# Designing a nanobody against ferrous iron transport protein A

The target is ferrous iron transport protein A from Chloroflexota: MAKVTAELLEKLQARGDAQVHLIVRTTGDSSQYVALLAERGIEVRQRFRLTRRLAIQGPAIACLSLVDEPWIEVLEEDRPVHTWEG

The starting nanobody, numbered sequentially along its chain: DVQLVESGGGLVQAGGSLRVSCAASGRTSSISTSGWFRQAPGKEREFVAAILKVGGTTYYADSVKGRFTISRDSAKNTVYLQMNSLKPEDTAVYYCAADKYISFSGPYRPSNYAYWGQGTQVTVSS

The two are predicted to dock like this:
Amino acid sequence: MAKVTAELLEKLQARGDAQVHLIVRTTGDSSQYVALLAERGIEVRQRFRLTRRLAIQGPAIACLSLVDEPWIEVLEEDRPVHTWEG
Amino acid sequence: DVQLVESGGGLVQAGGSLRVSCAASGRTSSISTSGWFRQAPGKEREFVAAILKVGGTTYYADSVKGRFTISRDSAKNTVYLQMNSLKPEDTAVYYCAADKYISFSGPYRPSNYAYWGQGTQVTVSS
């Protein structure tokens, strides 16, 4: 289950199919989830292996679905210039 | 970063009402979740109520549901806990808590909250 700020949650809920850029922190080795993200139309742009983070890009509605995943600890915006605003 | 100060505690007769307040200062715009916890002597700190900044969704412990109401005044950066139909078992130090995240596992654990107030004593006499 993810932790997310109120600001990001509102942005994801409002943006539908618009592309967003996020950082995801995973509970374990993040490499195993790349294919699962791809199945949802979410591209992994970079992996930060030491900190269990993935830089991702995808539709806001697809990224919003990640809040219920048990392997996601935190969902944050990839700041500042990579945030899609719709 | 964020400072929380509770006020409004005191002594009240059983069946009475009391409102406690939590004033936030500092980076208050970063707060996404606010909550109240309480601790009676010899017991662990327990969840009372929480409110989310988005949608105003509220959560209550079963023991207080229907009697207590959490609310937020964003203009004053203040969270309130209205306590009605008070019982002696409600006697505790009440702590305000806040966090920058909404946790989708729920707002129920003290470990969900980064910021804490000093507490305010509520005593309910029979």

However believable they seem, all the structures and binding effects here are computed, not measured.

## CDR2 and CDR3 along the target's N-terminal end

Problem. The template, meaning the best design so far, is initially the starting nanobody. What does V54A in its CDR2 do?

Solution. The replacement is predicted to impair binding severely. In the template, V54 rests against the target's helix residues A6 and E10. Alanine lacks valine's two methyl branches and probably cannot span that gap. The variant has no reliable modelled pose, so its new contacts are unknown.

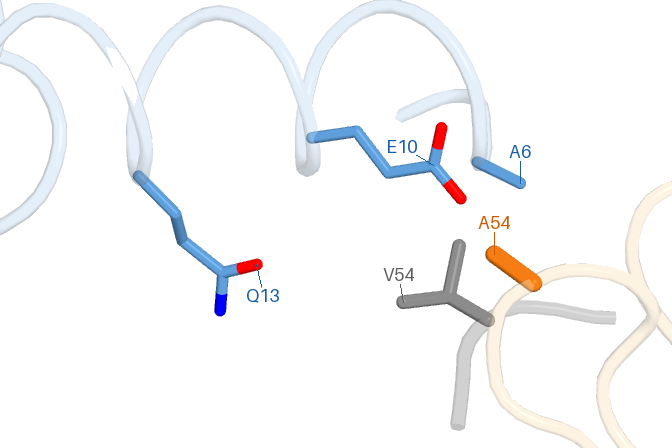
V54A near target A6, E10 and Q13, with the old side chain in gray, the new one in orange and target residues in blue. Only one of the repeated predictions is pictured each time, with dashes for its possible hydrogen bonds; only those that persist from model to model count as bonds in the text.

Problem. How does the nanobody respond to F104D in CDR3?

Solution. This variant is far inferior by the score. F104 lies against the target's M1, A2, V4, L9 and V67, and its backbone forms a hydrogen bond with that of A2. The variant cannot be placed with confidence. Aspartate is short and charged, so it would likely leave this hydrophobic patch unfilled and be costly to strip of water.

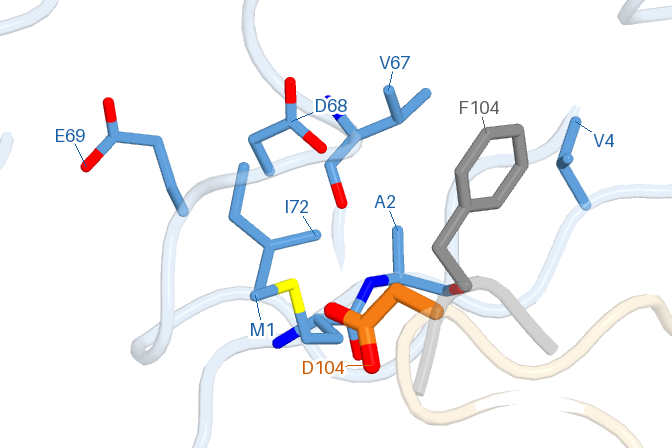
F104D laid onto the template's pose, with target residues including M1, V4, V67 and D68.

Problem. What follows from shortening a CDR3 side chain by one carbon, with I102V?

Solution. A large loss of binding is predicted. I102 makes a main-chain hydrogen bond with target V4 and leans on target A6. Valine could in principle keep that bond, which suggests that the fit of the side chain matters, either against A6 or in shaping the loop. No dependable pose emerges to settle which.

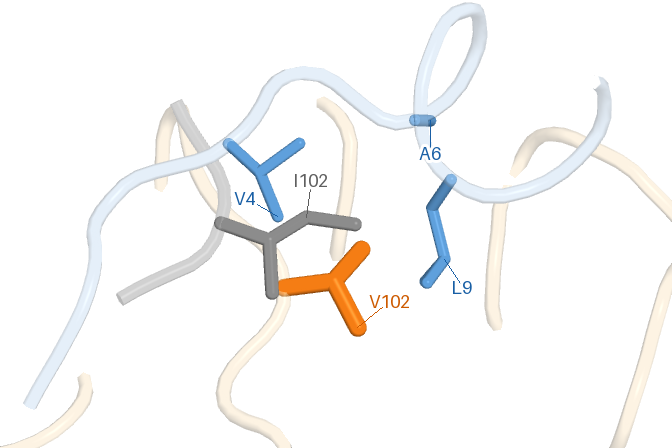
I102V beside target V4, A6 and L9.

Problem. Suppose the same position gains a ring through I102F. What happens?

Solution. By the score, the result falls far below the template, and its placement is uncertain. A broad, flat ring may be hard to seat against target A6 while the backbone stays paired with V4. With both a smaller and a larger hydrophobic residue losing, the position seems to need isoleucine's particular shape.

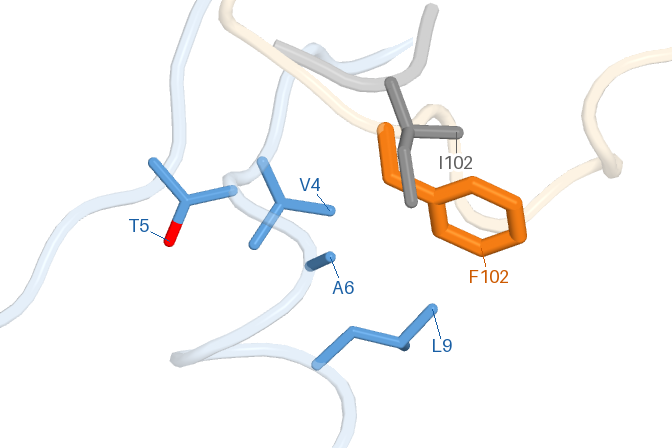
I102F with target V4, T5, A6 and L9.

Problem. The next round tests F104L in CDR3. How does it compare with the template?

Solution. It is expected to impair binding greatly. Leucine is hydrophobic, but smaller than phenylalanine and not flat, so it may fail to cover the target patch from M1 to L9 and V67. The model finds no convincing arrangement for it. Nonpolar character alone appears insufficient here.

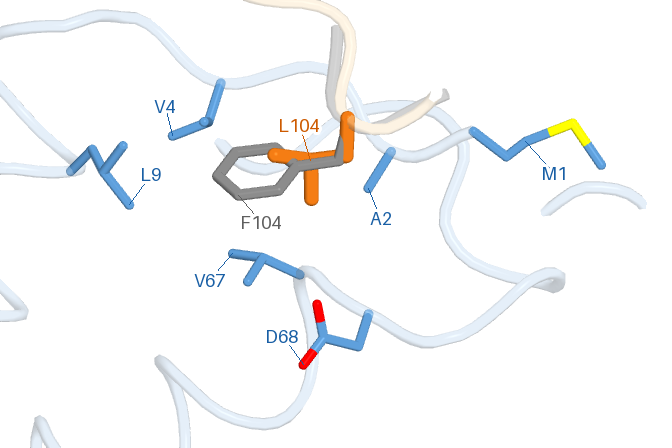
F104L among target M1, A2, V4, L9, V67 and D68.

Problem. What is the effect of adding a methyl group in CDR3 with S105T?

Solution. The design becomes much inferior by the score and has no trustworthy pose. S105 touches only the target's M1, and that contact does little to explain so large a loss. Threonine keeps the hydroxyl but branches close to the backbone, which might disturb the loop right beside the nanobody's F104.

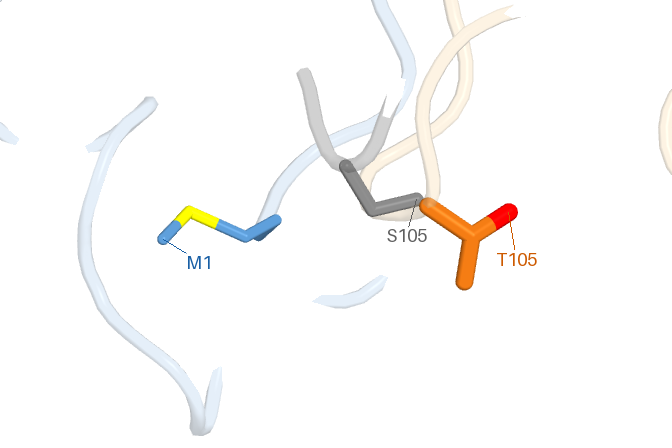
S105T laid onto the template's pose, next to target M1.

## CDR1 and CDR3 around target residues 1 to 9

Problem. In CDR1, S32K introduces a long, positively charged side chain. How does it fare?

Solution. Predicted binding is sharply impaired. S32 sits against target A6 and forms a hydrogen bond with its backbone. That calls for a small polar group close to the nanobody's main chain, whereas lysine carries its amine at the end of a long arm. It probably loses the bond and crowds the helix, though its position remains unresolved.

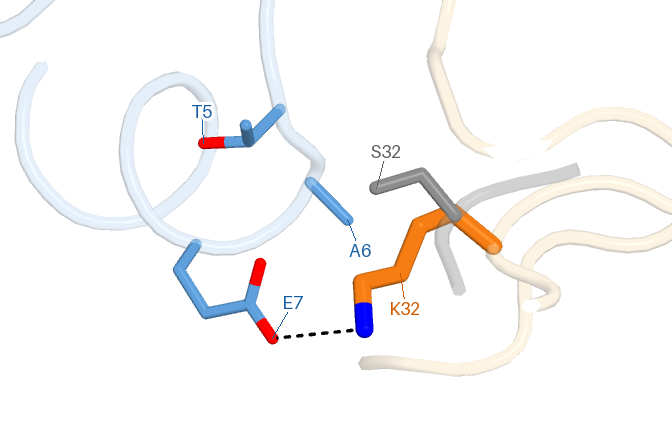
S32K near target T5, A6 and E7.

Problem. Back in CDR3, what does F104I do?

Solution. It is markedly inferior by the score, again with no credible pose. Isoleucine carries its bulk near the backbone and reaches less far than phenylalanine. As with leucine, the likely shortcoming is that it cannot reproduce the ring's fit among target V4, L9 and V67.

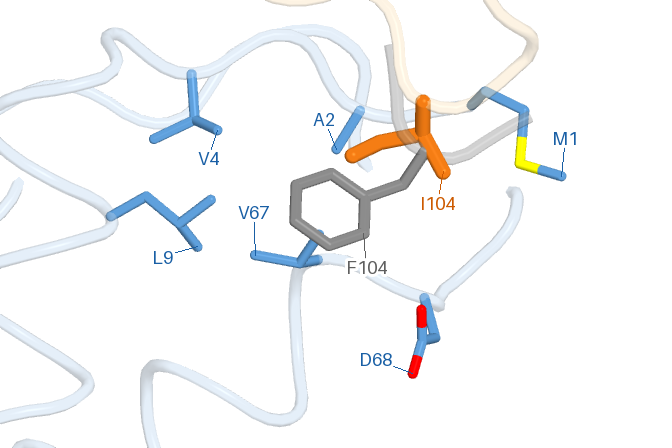
F104I among target M1, A2, V4, L9, V67 and D68.

Problem. How does S103R, between I102 and F104 in CDR3, affect the design?

Solution. The prediction is a heavy loss of binding. S103 only grazes the target's A2 and K3, so there is little direct contact to lose, and the variant's own contacts cannot be established. Arginine may be repelled by the positive charge of K3, or its bulk may upset a segment whose neighboring residues both pair with the target's backbone.

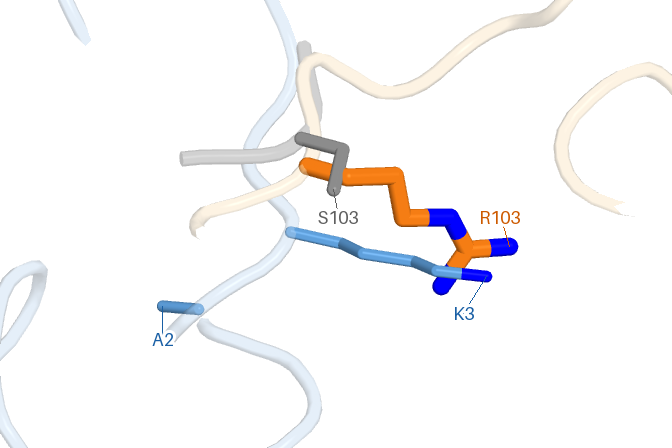
S103R laid onto the template's pose, beside target A2 and K3.

Problem. What if CDR1 receives a short acidic residue, through S32D?

Solution. This replacement is also predicted to impair binding severely. Serine's hydroxyl can both donate and accept hydrogen bonds, while a charged aspartate side chain only accepts them and needs more room against target A6. No secure pose is found. Since both charges lose here, a small neutral residue seems the best match for the start of the target's helix.

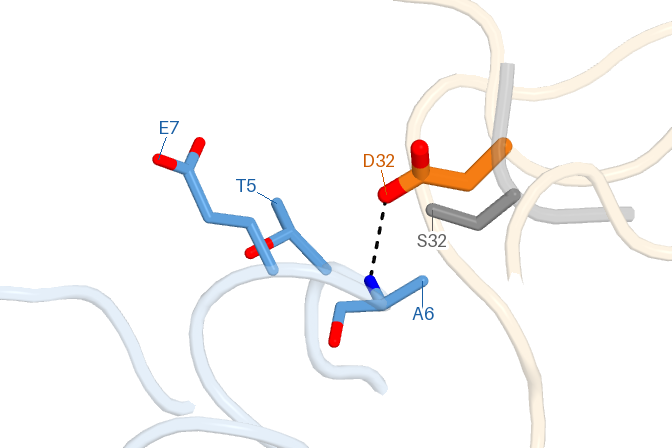
S32D near target T5, A6 and E7.

Problem. F104Y adds a hydroxyl to the ring in CDR3. What is the result?

Solution. The score puts it far behind the template. Although the ring survives, its contacts with target M1, A2, V4, L9 and V67 cannot be confirmed, because the pose is unreliable. The hydroxyl lengthens the side chain and may push a polar group into nonpolar surroundings. All four replacements so far point to a close fit for phenylalanine.

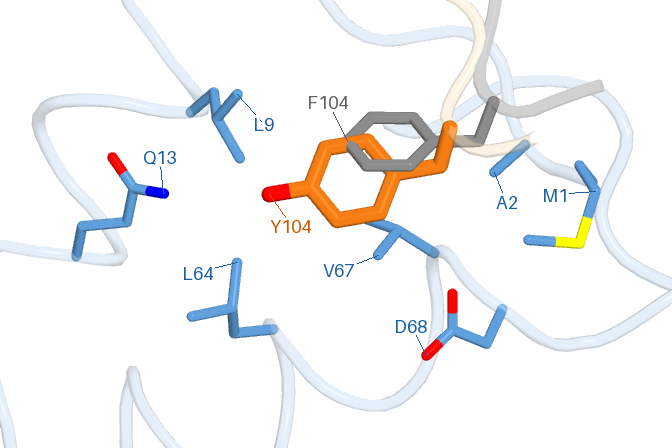
F104Y with target residues including M1, L9, Q13, L64 and V67.

Problem. What comes of trimming another CDR3 ring with Y101A?

Solution. Binding is expected to be greatly impaired. Y101 lies across the target's K3, V4, T5 and V74 and forms a hydrogen bond with E76, linking the N-terminal segment to a strand. Alanine has neither the surface nor the hydroxyl for this, and the variant finds no well-defined position. The round cannot tell which loss matters more.

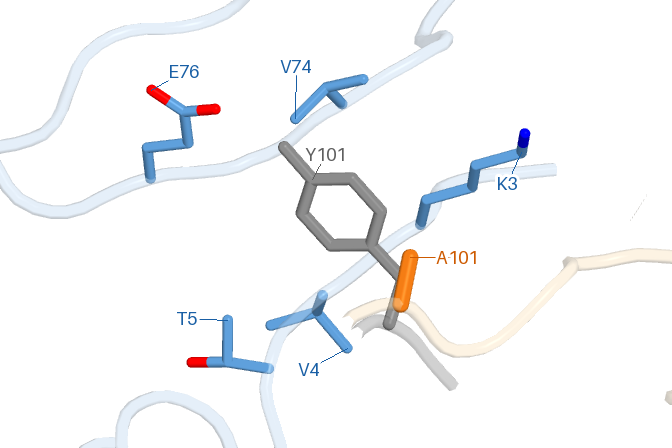
Y101A laid onto the template's pose, with target K3, V4, T5, V74 and E76.

## Further positions in CDR2 and CDR3

Problem. How does G55E, next to V54 in CDR2, compare with the starting nanobody, which is still the template?

Solution. It is predicted to improve binding, and E55 becomes part of the template. Neither the glycine nor the glutamate makes a lasting contact with the target, so contacts do not explain the gain. Glutamate allows fewer backbone conformations than glycine and might steady the loop that presents V54. Its charge could also play a part.

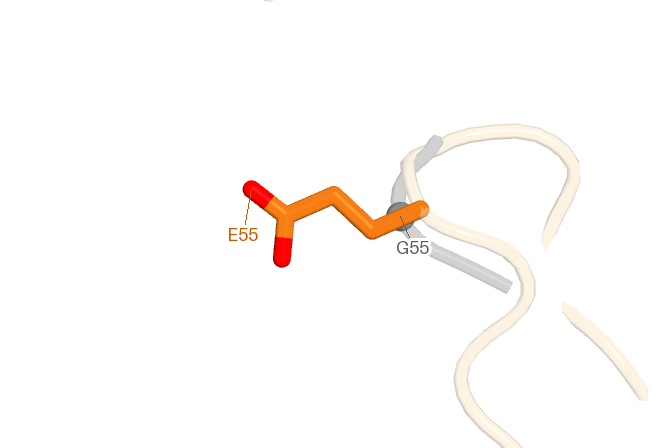
G55E, with no target residue close enough to be drawn.

Problem. With E55 in place, what does F104Y in CDR3 do?

Solution. The variant is far inferior by the score to the new template, and once more its pose is in doubt. F104 has the same nonpolar target partners and the same backbone bond to A2 as before. The repeated result on a second background supports the inference that this patch poorly accommodates an extra hydroxyl.

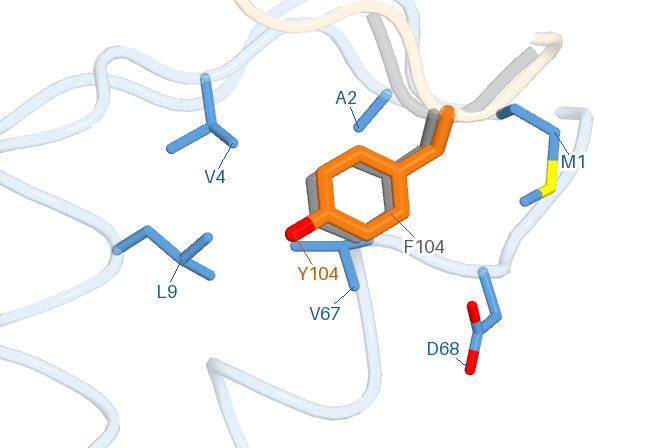
F104Y among target M1, A2, V4, L9, V67 and D68.

Problem. Y101G removes a CDR3 side chain altogether. How does the design respond?

Solution. Predicted binding drops steeply, and the variant cannot be reliably positioned. Glycine offers no side chain to cover target K3, V4, T5 and V74 or to reach E76, and it may loosen the loop as well. Together with the alanine result, this suggests that the tyrosine side chain is an anchor of the interface.

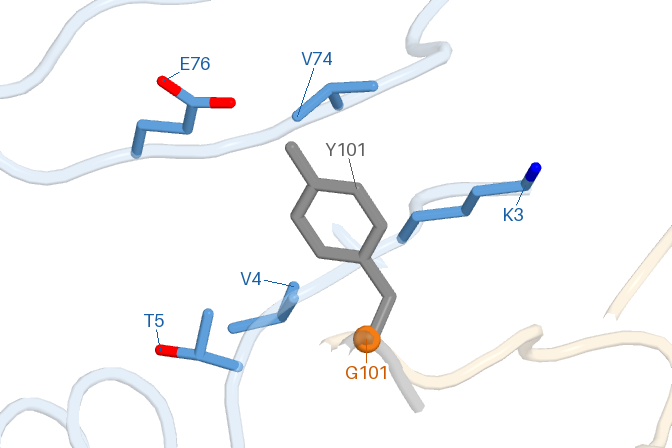
Y101G laid onto the template's pose, with target K3, V4, T5, V74 and E76.

Problem. Further along CDR3, what is the effect of exchanging a ring for an acid with Y108D?

Solution. This design is superior by the score, so D108 joins E55 in the template. Position 108 has no persistent target contact before or after the replacement. Unlike Y101, this tyrosine therefore has no direct grip on the target to give up. The gain itself is unexplained by contacts and may reflect loop shape or overall charge.

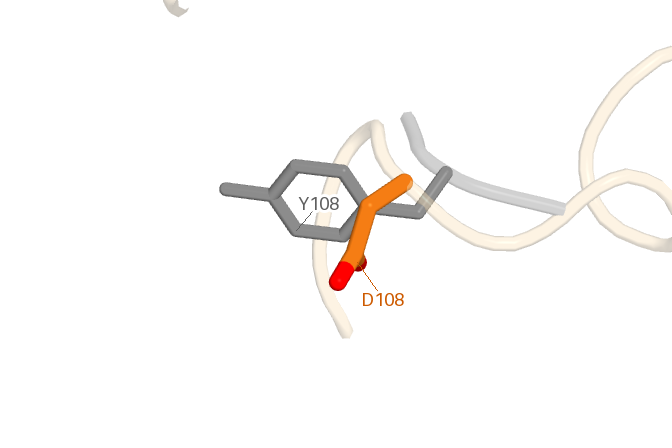
Y108D, with no target residue near enough to appear.

Problem. On the template carrying E55 and D108, what does G56D in CDR2 do?

Solution. The replacement is predicted to improve binding and is kept. Neither G56 nor D56 touches the target consistently, so any benefit is presumably indirect. Aspartate often suits tight turns and could help settle CDR2, but an effect of the added negative charge is also possible.

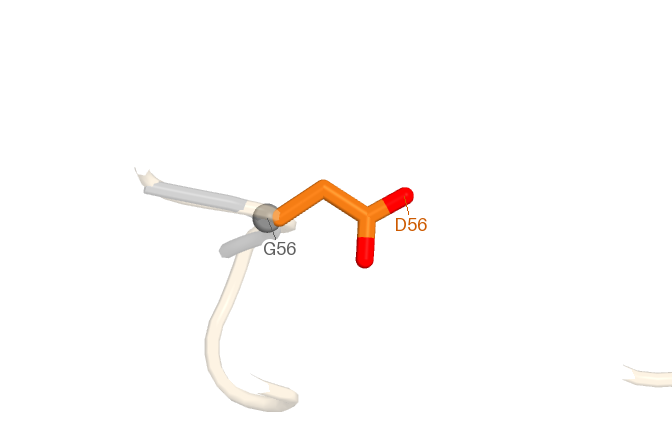
G56D, with no target residue within drawing range.

## The interface as a whole

The best design combines G55E, G56D and Y108D: DVQLVESGGGLVQAGGSLRVSCAASGRTSSISTSGWFRQAPGKEREFVAAILKVEDTTYYADSVKGRFTISRDSAKNTVYLQMNSLKPEDTAVYYCAADKYISFSGPDRPSNYAYWGQGTQVTVSS

It is far superior to the starting nanobody by the score, and its predicted interface is moderately confident. All the original contacts remain. The nanobody's S103 now also rests against target K3, a change that cannot be assigned to any one replacement.

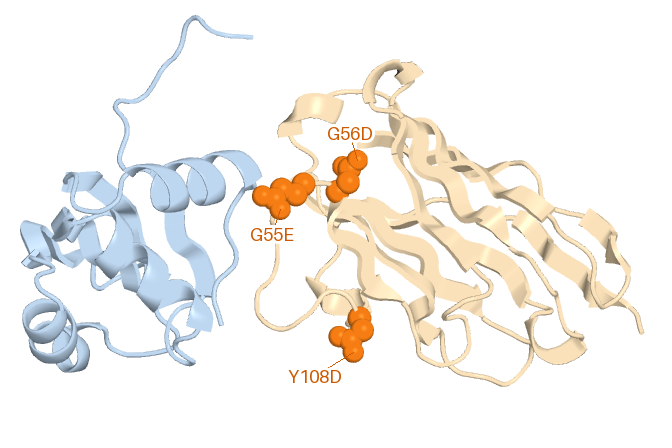
The final complex, with the target in pale blue, the nanobody in pale orange and the side chains that differ from the start as orange spheres.

The predictions favor a binder that runs CDR3 along the target's N-terminal segment, with backbone hydrogen bonds from position 104 to target A2 and from position 102 to target V4. Phenylalanine is preferred at 104, against the hydrophobic patch formed by target M1, A2, V4, L9 and V67. Position 101 favors tyrosine, which covers target K3 to T5 and V74 while reaching E76. Around target A6, the preferred residues are isoleucine at 102, valine at 54 and a small, neutral serine at 32, with the nanobody's K53 also in contact, though untested.

The predictions argue against shrinking 54 or 101, resizing 102, placing a charge at 32, or giving 104 an aliphatic, acidic or hydroxyl-bearing side chain. They also favor serine over arginine at 103 and over threonine at 105. Acidic residues are favored at 55, 56 and 108, outside the contact surface, while the residues that touch the target appear best left as they are.